# Designing an antibody against L-rhamnose mutarotase

The target is a bacterial L-rhamnose mutarotase, an enzyme that interconverts the two anomers of the sugar rhamnose.

Target sequence: MKSMSPVGSVLKLRPNCYEEYKRRHDGLWPELADLMRENGINMVIYRFEDFIFCYGTAPSDEMWERVNRHSISQRWNEYMKDVLETDKEGKLIVHRLNQAFCFGDFP

The site is mostly helical. One stretch runs from Arg23 to Asn39, with an exposed Trp29 and Pro30 followed by the acidic Glu31, Asp34 and Glu38. Another runs from Arg69 to Tyr79 and includes His70 and Arg75. The binder is an antibody Fv, numbered sequentially along each chain.

Starting design: VH: EVKLLESGPGLVAPSESLSITCTISGFSLNIGHISWIRQPPGKGLEWLGVISDLGRTRFNSLFKSRLSITRDNSKSQVFLEMDSLQTDDTAMYYCAKHETPPNLGYWGQGTSVTVSS VL: EIVMTQSPKFMSTSIGDRVNITCKATQNIDDLLTWYQQKPGQSPQALIFLATKRSTGVPARFTGSGSGTDFTLTINNVKSEDLADYFCLQAASYPFTFGSGTKLEIK

Predicted starting complex, target first:
């Protein structure tokens, strides 16, 4: 049985930014897709109102850390700041979620 | 200042193999993704393939069976190998560094390869 | 594969003129299009990235417009130093593909 490291998170869109958010993800940078694929990342994102719910898995916490610290990911996060809410320091506001329930093949 | 420099054989006989080295300097960060591009005399640009910073490759399907791209990050070098050259493989060969947002932002000066008997 | 159709193939113009070069993609590439200039005997150099953003040091007379599938490079007030080949590149998905090029000549 393969051990996977799941992450659930929520971000909030800036007003009227969902269409642009989706456009950018539909045109995900090839280099970012390479980084994610090569580190075994799986990810699905759902929208409700102005909230963006992300669930992803990686083979380990080390793989998540490697992706998250990579300059490509940092450039993507900077690129996304005009469509997602940021704190006073200009960082993306990311709310980590506790997993309430899991059924089936999800970790 | 980011610099890329191609080094290749210049002249290659038909049916032989081509080997070109791209040496990259001027980074404060890792080398990143490197693409290879060629330009036949008087013609447009042809994208050959890419190697990611982790060493994975993708190739243009027209050339895939003849190409190999590898890298040695300790030497800041990327290598293009092409087999079974024919006269229509005569071109200027370039390496280029990817940027994000996506584009080929830094190009080498190119190296001329002539395939002739 | 995304085919980039570039026109015109050749353009002969006079100093001071306005020139338009177009690229059309066979599918949506959002704004992931770059315009390159290649002067005689030189390698390509980026002029415009993200369809509309000038690269560092590029004169304001070069402008890019469009998104989705239709893109235009405009050269205002053409100068003798603008003698070059011009190419578009889509970098939205592998394989990366170039337009066939436009040779700009000065009368």
């Amino acid at each position: 049985m393969k051990s996977m490291s799941p992450v659930g998170s929520v971000l909030k869109l800036r007003p009227n930014c969902y269409e642009e958010y989706k456009r950018r993800h539909d045109g995900l940078w090839p280099e970012l897709a390479d980084l994610m694929r090569e580190n075994g990342i799986n990810m699905v994102i759902y929208r409700f109102e102005d909230f963006i719910f992300c669930y992803g898995t990686a083979p380990s916490d080390e793989m998540w850390e490697r992706v998250n610290r990579h300059s490509i990911s940092q450039r993507w996060n900077e690129y996304m700041k005009d469509v997602l809410e940021t704190d006073k320091e200009g960082k993306l506001i990311v709310h980590r979620l506790n997993q309430a329930f899991c059924f089936g093949d999800f970790p | 200042e980011v610099k890329l420099l191609e080094s290749g054989p210049g002249l290659v006989a038909p049916s032989e193999s081509l080997s070109i080295t791209c040496t990259i300097s001027g980074f404060s960060l890792n080398i990143g993704h490197i693409s290879w591009i060629r330009q036949p005399p008087g013609k447009g640009l042809e994208w050959l393939g890419v190697i990611s910073d982790l060493g994975r490759t993708r190739f243009n399907s027209l050339f895939k069976s003849r190409l190999s791209i590898t890298r040695d990050n300790s030497k800041s070098q990327v290598f293009l190998e092409m087999d079974s050259l024919q006269t229509d493989d005569t071109a200027m060969y370039y390496c280029a560094k990817h940027e994000t947002p996506p584009n080929l932002g830094y190009w080498g000066q190119g190296t001329s390869v002539t395939v002739s008997s | 594969e995304i085919v980039m159709t570039q026109s015109p193939k050749f353009m002969s113009t006079s100093i001071g003129d306005r020139v338009n070069i177009t690229c059309k993609a066979t599918q949506n590439i959002d704004d992931l299009l770059t315009w390159y200039q290649q002067k005689p005997g030189q390698s390509p150099q980026a002029l415009i990235f993200l369809a509309t953003k000038r690269s560092t040091g590029v004169p304001a007379r070069f402008t890019g417009s469009g998104s989705g599938t239709d893109f235009t490079l405009t050269i205002n007030n053409v100068k003798s130093e603008d003698l070059a080949d011009y190419f578009c590149l889509q970098a939205a998905s592998y394989p990366f593909t170039f337009g066939s090029g436009t040779k700009l000549e000065i009368k």

All structures and changes in binding here come from computation, not measurement. Each variant is made from, and compared with, the best design so far, called the baseline.

## CDR-H3 and CDR-L3

What does heavy-chain P102I/light-chain S93Q do? Heavy-chain Pro102 packs against the target's Trp29 and Pro30, while light-chain Ser93 only grazes Pro30.

Result: The pair is predicted to be highly damaging, and the variant cannot be placed reliably on the target. Losing the proline ring may loosen the loop, but the two mutations cannot be judged separately.

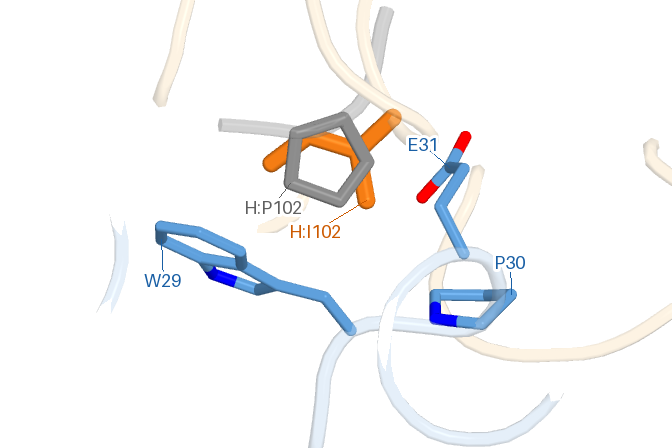
Heavy-chain P102I laid onto the baseline's pose near target Trp29, Pro30 and Glu31, with the old side chain gray, the new one orange and target residues blue. Here and below, any dashes link polar atoms that lie close in one sampled model; the text goes by what most predictions agree on, which may be fewer bonds.

How does heavy-chain E99D fare? Glu99 makes only marginal contact with the target's Glu31.

Result: The mutation is predicted to be damaging, with no dependable binding arrangement. Aspartate keeps the charge and is one methylene shorter, and the faint original contact does not explain the loss.

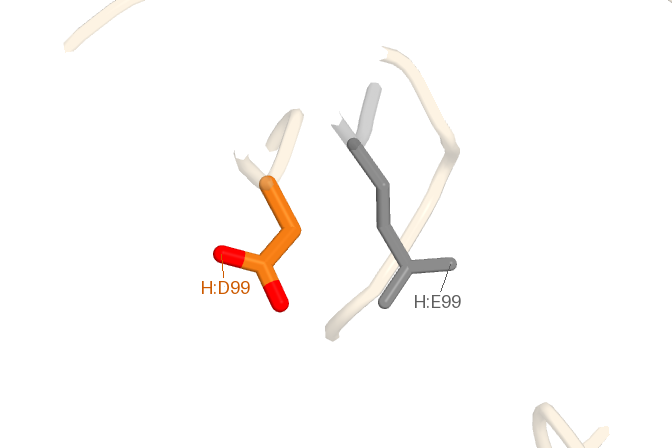
Heavy-chain E99D, with no target residue close enough to be drawn.

What follows from light-chain Y94R? Tyr94 lies against the target's Pro30 and Asp34 and hydrogen-bonds to Asp34.

Result: Arginine is predicted to be severely damaging, leaving the complex uncertain. Although it could in principle pair with Asp34, its flexible, charged side chain is probably a poor substitute for a flat ring against Pro30.

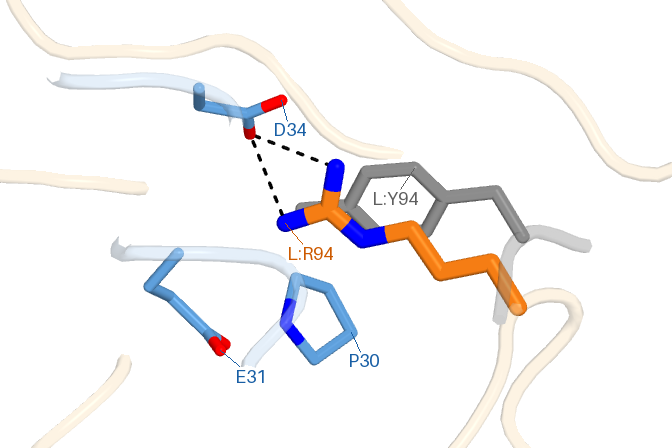
Light-chain Y94R beside target Pro30, Glu31 and Asp34.

What about heavy-chain P102L on its own? It replaces the proline resting on the target's Trp29 and Pro30.

Result: This variant is also predicted to be highly damaging, and no convincing complex emerges. Leucine is hydrophobic, so the position likely needs something more specific, such as proline's compact shape or its restraint on the backbone.

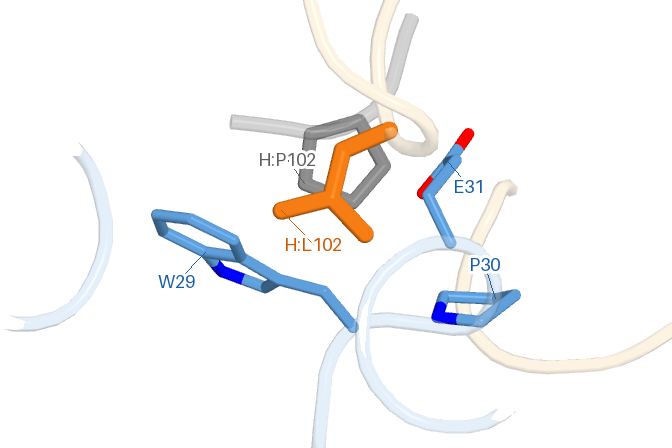
Heavy-chain P102L laid onto the baseline's pose near target Trp29, Pro30 and Glu31.

## CDR-H2, CDR-H3 and their neighbours

What happens with heavy-chain D53N? Asp53 hydrogen-bonds to the target's His70.

Result: The change is predicted to be very damaging, and the antibody's placement becomes unreliable. Asparagine is nearly the same size but neutral, with a donor replacing one accepting oxygen. This suggests that the carboxylate itself matters near His70.

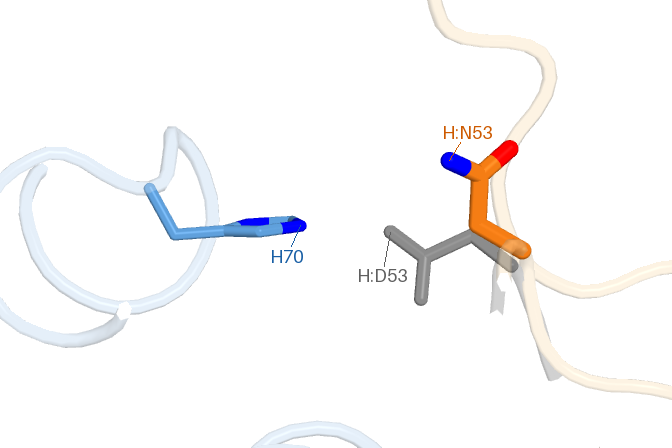
Heavy-chain D53N laid onto the baseline's pose beside target His70.

How does heavy-chain T100S compare? Thr100 sits against the target's Trp29 and makes a backbone hydrogen bond to Arg75.

Result: Serine is predicted to be advantageous and joins the baseline. It keeps both interactions and also packs against Arg75, while heavy-chain Pro102 loses contact with Pro30. Removing the methyl group may let the loop settle closer to Arg75.

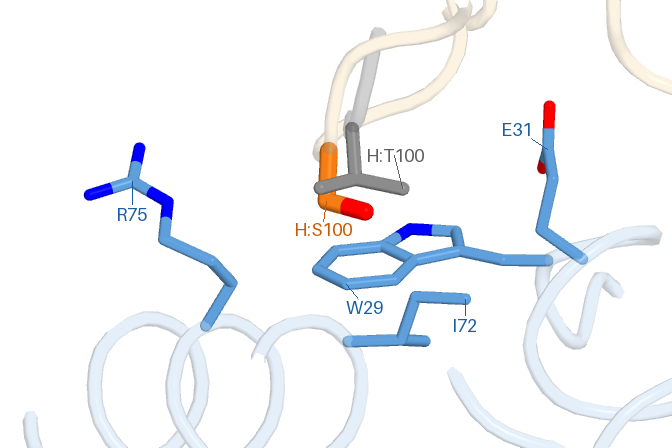
Heavy-chain T100S among target Trp29, Glu31, Ile72 and Arg75.

What comes of heavy-chain P102M/light-chain Y94L? Pro102 now rests on the target's Trp29, and Tyr94 still contacts Pro30 and hydrogen-bonds to Asp34.

Result: Together they are predicted to be severely damaging, with no trustworthy arrangement on the target. Methionine lacks proline's rigidity, and leucine has neither an aromatic ring nor a hydrogen-bond donor in its side chain. Either or both could be responsible.

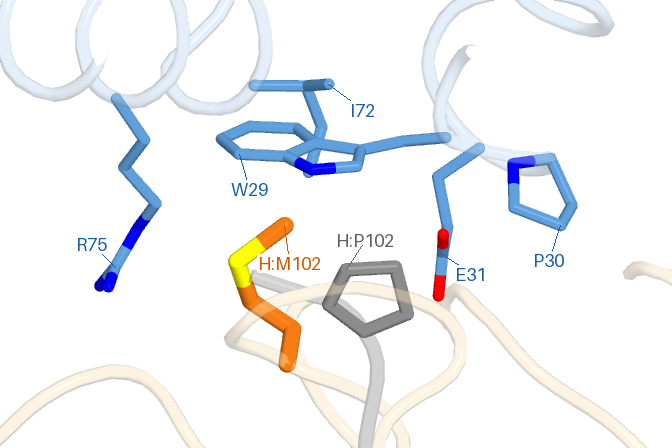
Heavy-chain P102M near target Trp29, Pro30, Glu31, Ile72 and Arg75.

What is the effect of heavy-chain P101N? Pro101 also lies against the target's Trp29.

Result: Asparagine is predicted to be highly damaging, and the binding geometry is left in doubt. Proline rings pack well on aromatic faces, so a flexible polar residue probably sacrifices both that contact and the loop's shape.

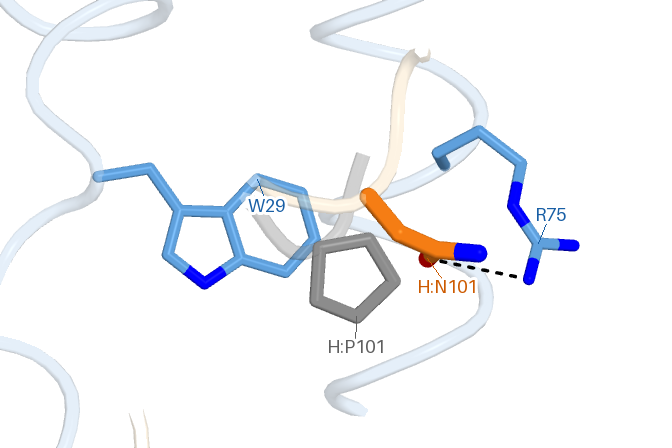
Heavy-chain P101N near target Trp29 and Arg75.

How does heavy-chain R56G/E99D behave? Arg56 packs against the target's Glu38, and Glu99 just brushes Glu31.

Result: This pair is predicted to be strongly advantageous, and both mutations enter the baseline. Asp99 forms a salt bridge with the target's Arg75, Gly56 scarcely reaches Glu38, and heavy-chain Asn30 gains contact with His70. Removing the long arginine may let the antibody shift toward His70 and Arg75. However, R56G is not tested alone, and E99D alone is predicted to be damaging in the earlier Thr100 background. The gain can only be assigned to the pair in its present setting.

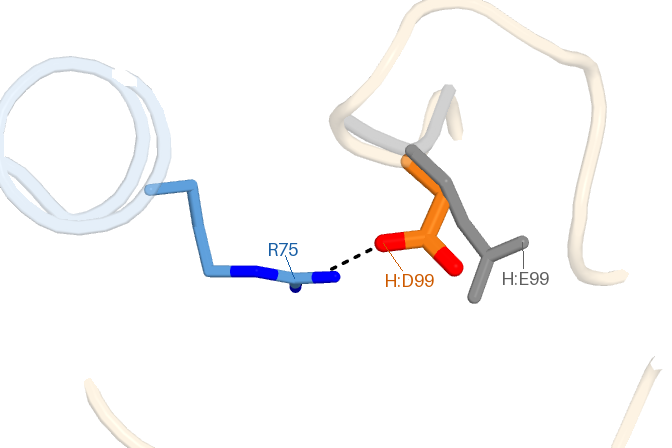
Heavy-chain E99D beside target Arg75.

## The edges of the interface

What does light-chain S55N do? Ser55, in CDR-L2, has no lasting contact with the target.

Result: The mutation is predicted to be damaging. Asn55 makes no consistent contact either, so the interface offers no explanation.

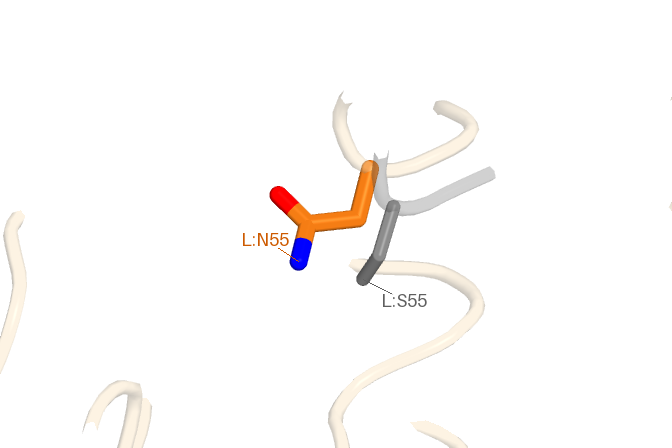
Light-chain S55N, with no target residue near enough to be drawn.

What happens with heavy-chain S52F? Ser52, in CDR-H2, hydrogen-bonds to the target's Glu38.

Result: Phenylalanine is predicted to be very damaging, and no reliable complex is found. It removes the hydroxyl and probably crowds a large nonpolar ring against an acidic surface.

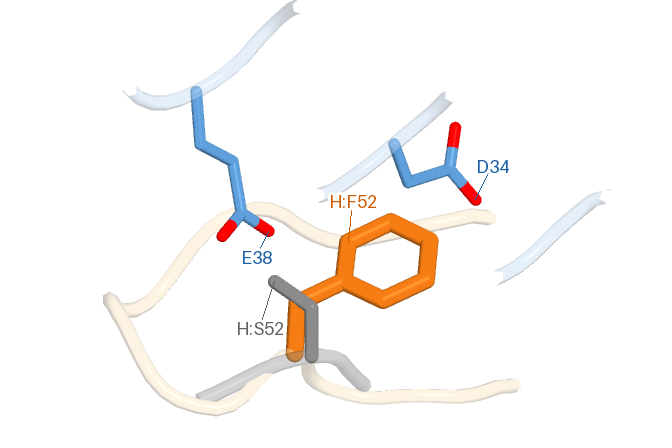
Heavy-chain S52F near target Asp34 and Glu38.

How does light-chain D30F fare? Asp30, in CDR-L1, lies against the target's Arg23 and forms a salt bridge with it.

Result: Here phenylalanine is predicted to be advantageous, and it is carried into the baseline. The ring spreads across the target's Arg23, Asp26 and Gly27, where glycine's lack of a side chain leaves room. This broader packing likely outweighs the lost salt bridge, especially as light-chain Asp31 still pairs with Arg23.

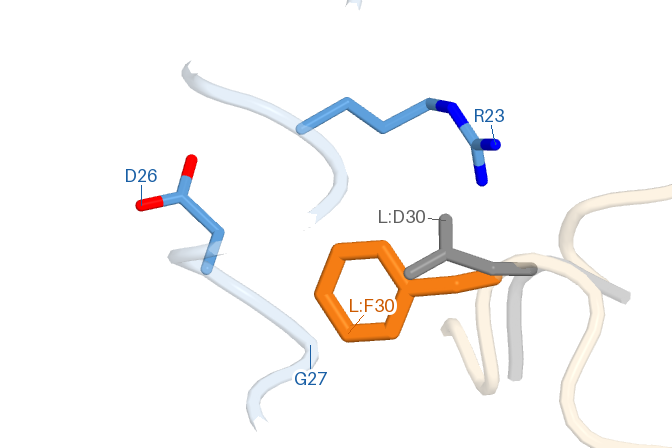
Light-chain D30F beside target Arg23, Asp26 and Gly27.

What follows from heavy-chain L29V/D99K? Leu29 touches the target's Ser71, and Asp99 holds the salt bridge to Arg75.

Result: The pair is predicted to be tolerated, with essentially no change, and the baseline stands. Val29 has no stable target contact, Lys99 only skims Glu31, and heavy-chain Asn30 no longer packs against His70. Light-chain Leu32 gains contact with Gly27, which may partly compensate. The salt bridge at position 99 thus appears dispensable in this setting.

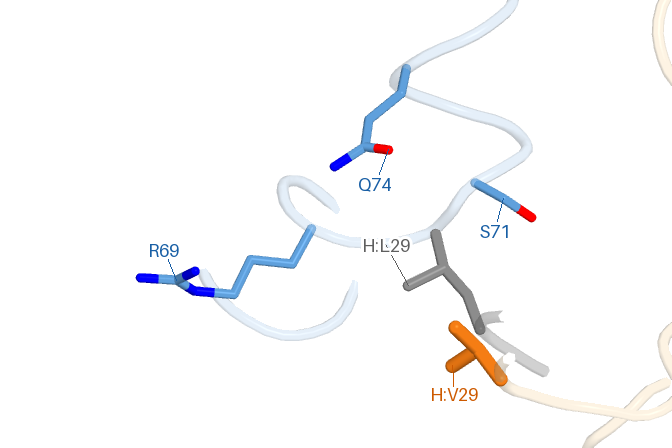
Heavy-chain L29V near target Arg69, Ser71 and Gln74.

## Around the target's Trp29 and Pro30

What does heavy-chain P102V/light-chain L32F bring? Pro102 now packs against the target's Trp29 and Glu31, while Leu32 lightly touches Gly27 and Trp29.

Result: The combination is predicted to be highly damaging. Phe32 packs against Gly27 and Trp29, but Val102 has no persistent contact. Heavy-chain Ser100 trades its packing on Arg75 for a hydrogen bond to Glu31. A disturbed CDR-H3 would fit the other replacements of Pro102, though the larger Phe32 could also contribute.

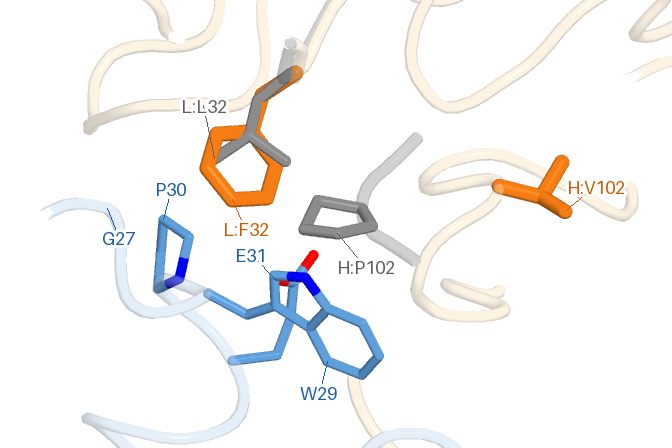
Light-chain L32F and heavy-chain P102V around target Gly27, Trp29, Pro30 and Glu31.

How does light-chain Y94W compare? Tyr94 covers the target's Pro30 and Asp34 and hydrogen-bonds to Asp34.

Result: Tryptophan is predicted to be tolerated, performing about the same, so the baseline keeps tyrosine. Trp94 preserves those interactions and also reaches Glu31. Heavy-chain Asn30 gains a hydrogen bond to the backbone of the target's Ser71, and light-chain Leu32 packs against Gly27, without a net benefit. An aromatic ring bearing a donor seems to be what this position needs.

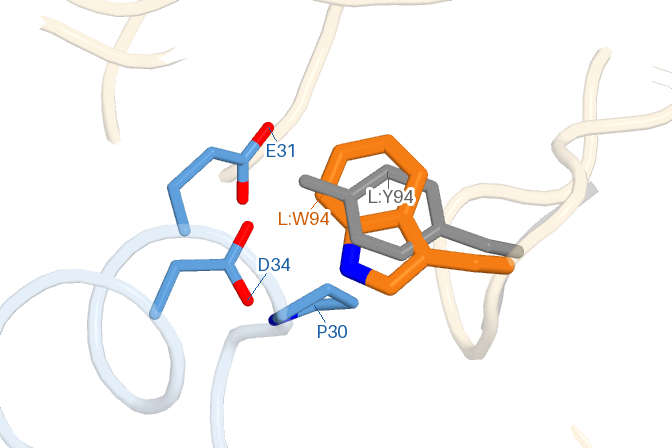
Light-chain Y94W beside target Pro30, Glu31 and Asp34.

## What the target wants from a binder

The best design carries heavy-chain R56G/E99D/T100S and light-chain D30F. It is predicted to bind far better than the starting design, with a confidently modelled interface.

Final design: VH: EVKLLESGPGLVAPSESLSITCTISGFSLNIGHISWIRQPPGKGLEWLGVISDLGGTRFNSLFKSRLSITRDNSKSQVFLEMDSLQTDDTAMYYCAKHDSPPNLGYWGQGTSVTVSS VL: EIVMTQSPKFMSTSIGDRVNITCKATQNIFDLLTWYQQKPGQSPQALIFLATKRSTGVPARFTGSGSGTDFTLTINNVKSEDLADYFCLQAASYPFTFGSGTKLEIK

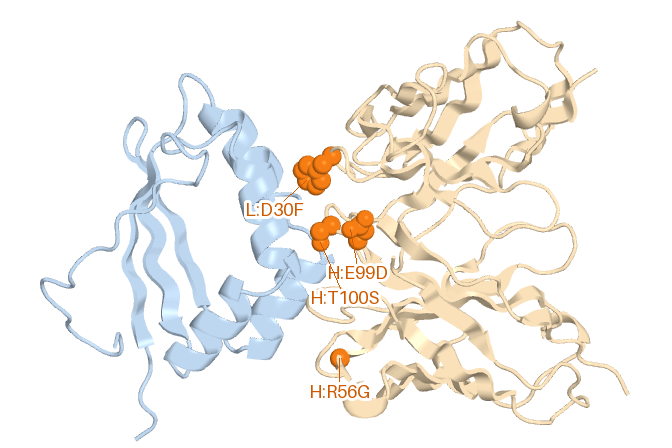
The whole final complex, with the target pale blue, the binder pale orange and side chains that differ from the start as orange spheres.

At the centre, the predictions favor compact, rigid rings against the target's Trp29, supplied by heavy-chain Pro101 and Pro102, with a small serine at position 100 beside Arg75. Next to them, the target's Pro30 and Asp34 suit an aromatic hydrogen-bond donor at light-chain position 94, either tyrosine or tryptophan.

The polar contacts favor a small hydroxyl at heavy-chain position 52 for the target's Glu38 and a carboxylate at position 53 for His70. Heavy-chain His33 and His98 hydrogen-bond to Asp34 and Glu31 in the model, but are untested. Heavy-chain Gly56 and Asp99 are favored as a pair alongside Ser100, although the salt bridge to Arg75 does not appear essential. At the edge, the predictions prefer phenylalanine at light-chain position 30, lying over the target's Arg23, Asp26 and Gly27.

They argue against replacing either CDR-H3 proline, adding bulk at heavy-chain position 52, neutralizing heavy-chain Asp53, or putting arginine at light-chain position 94. Even a mild change away from the target, such as light-chain S55N, can carry a predicted cost.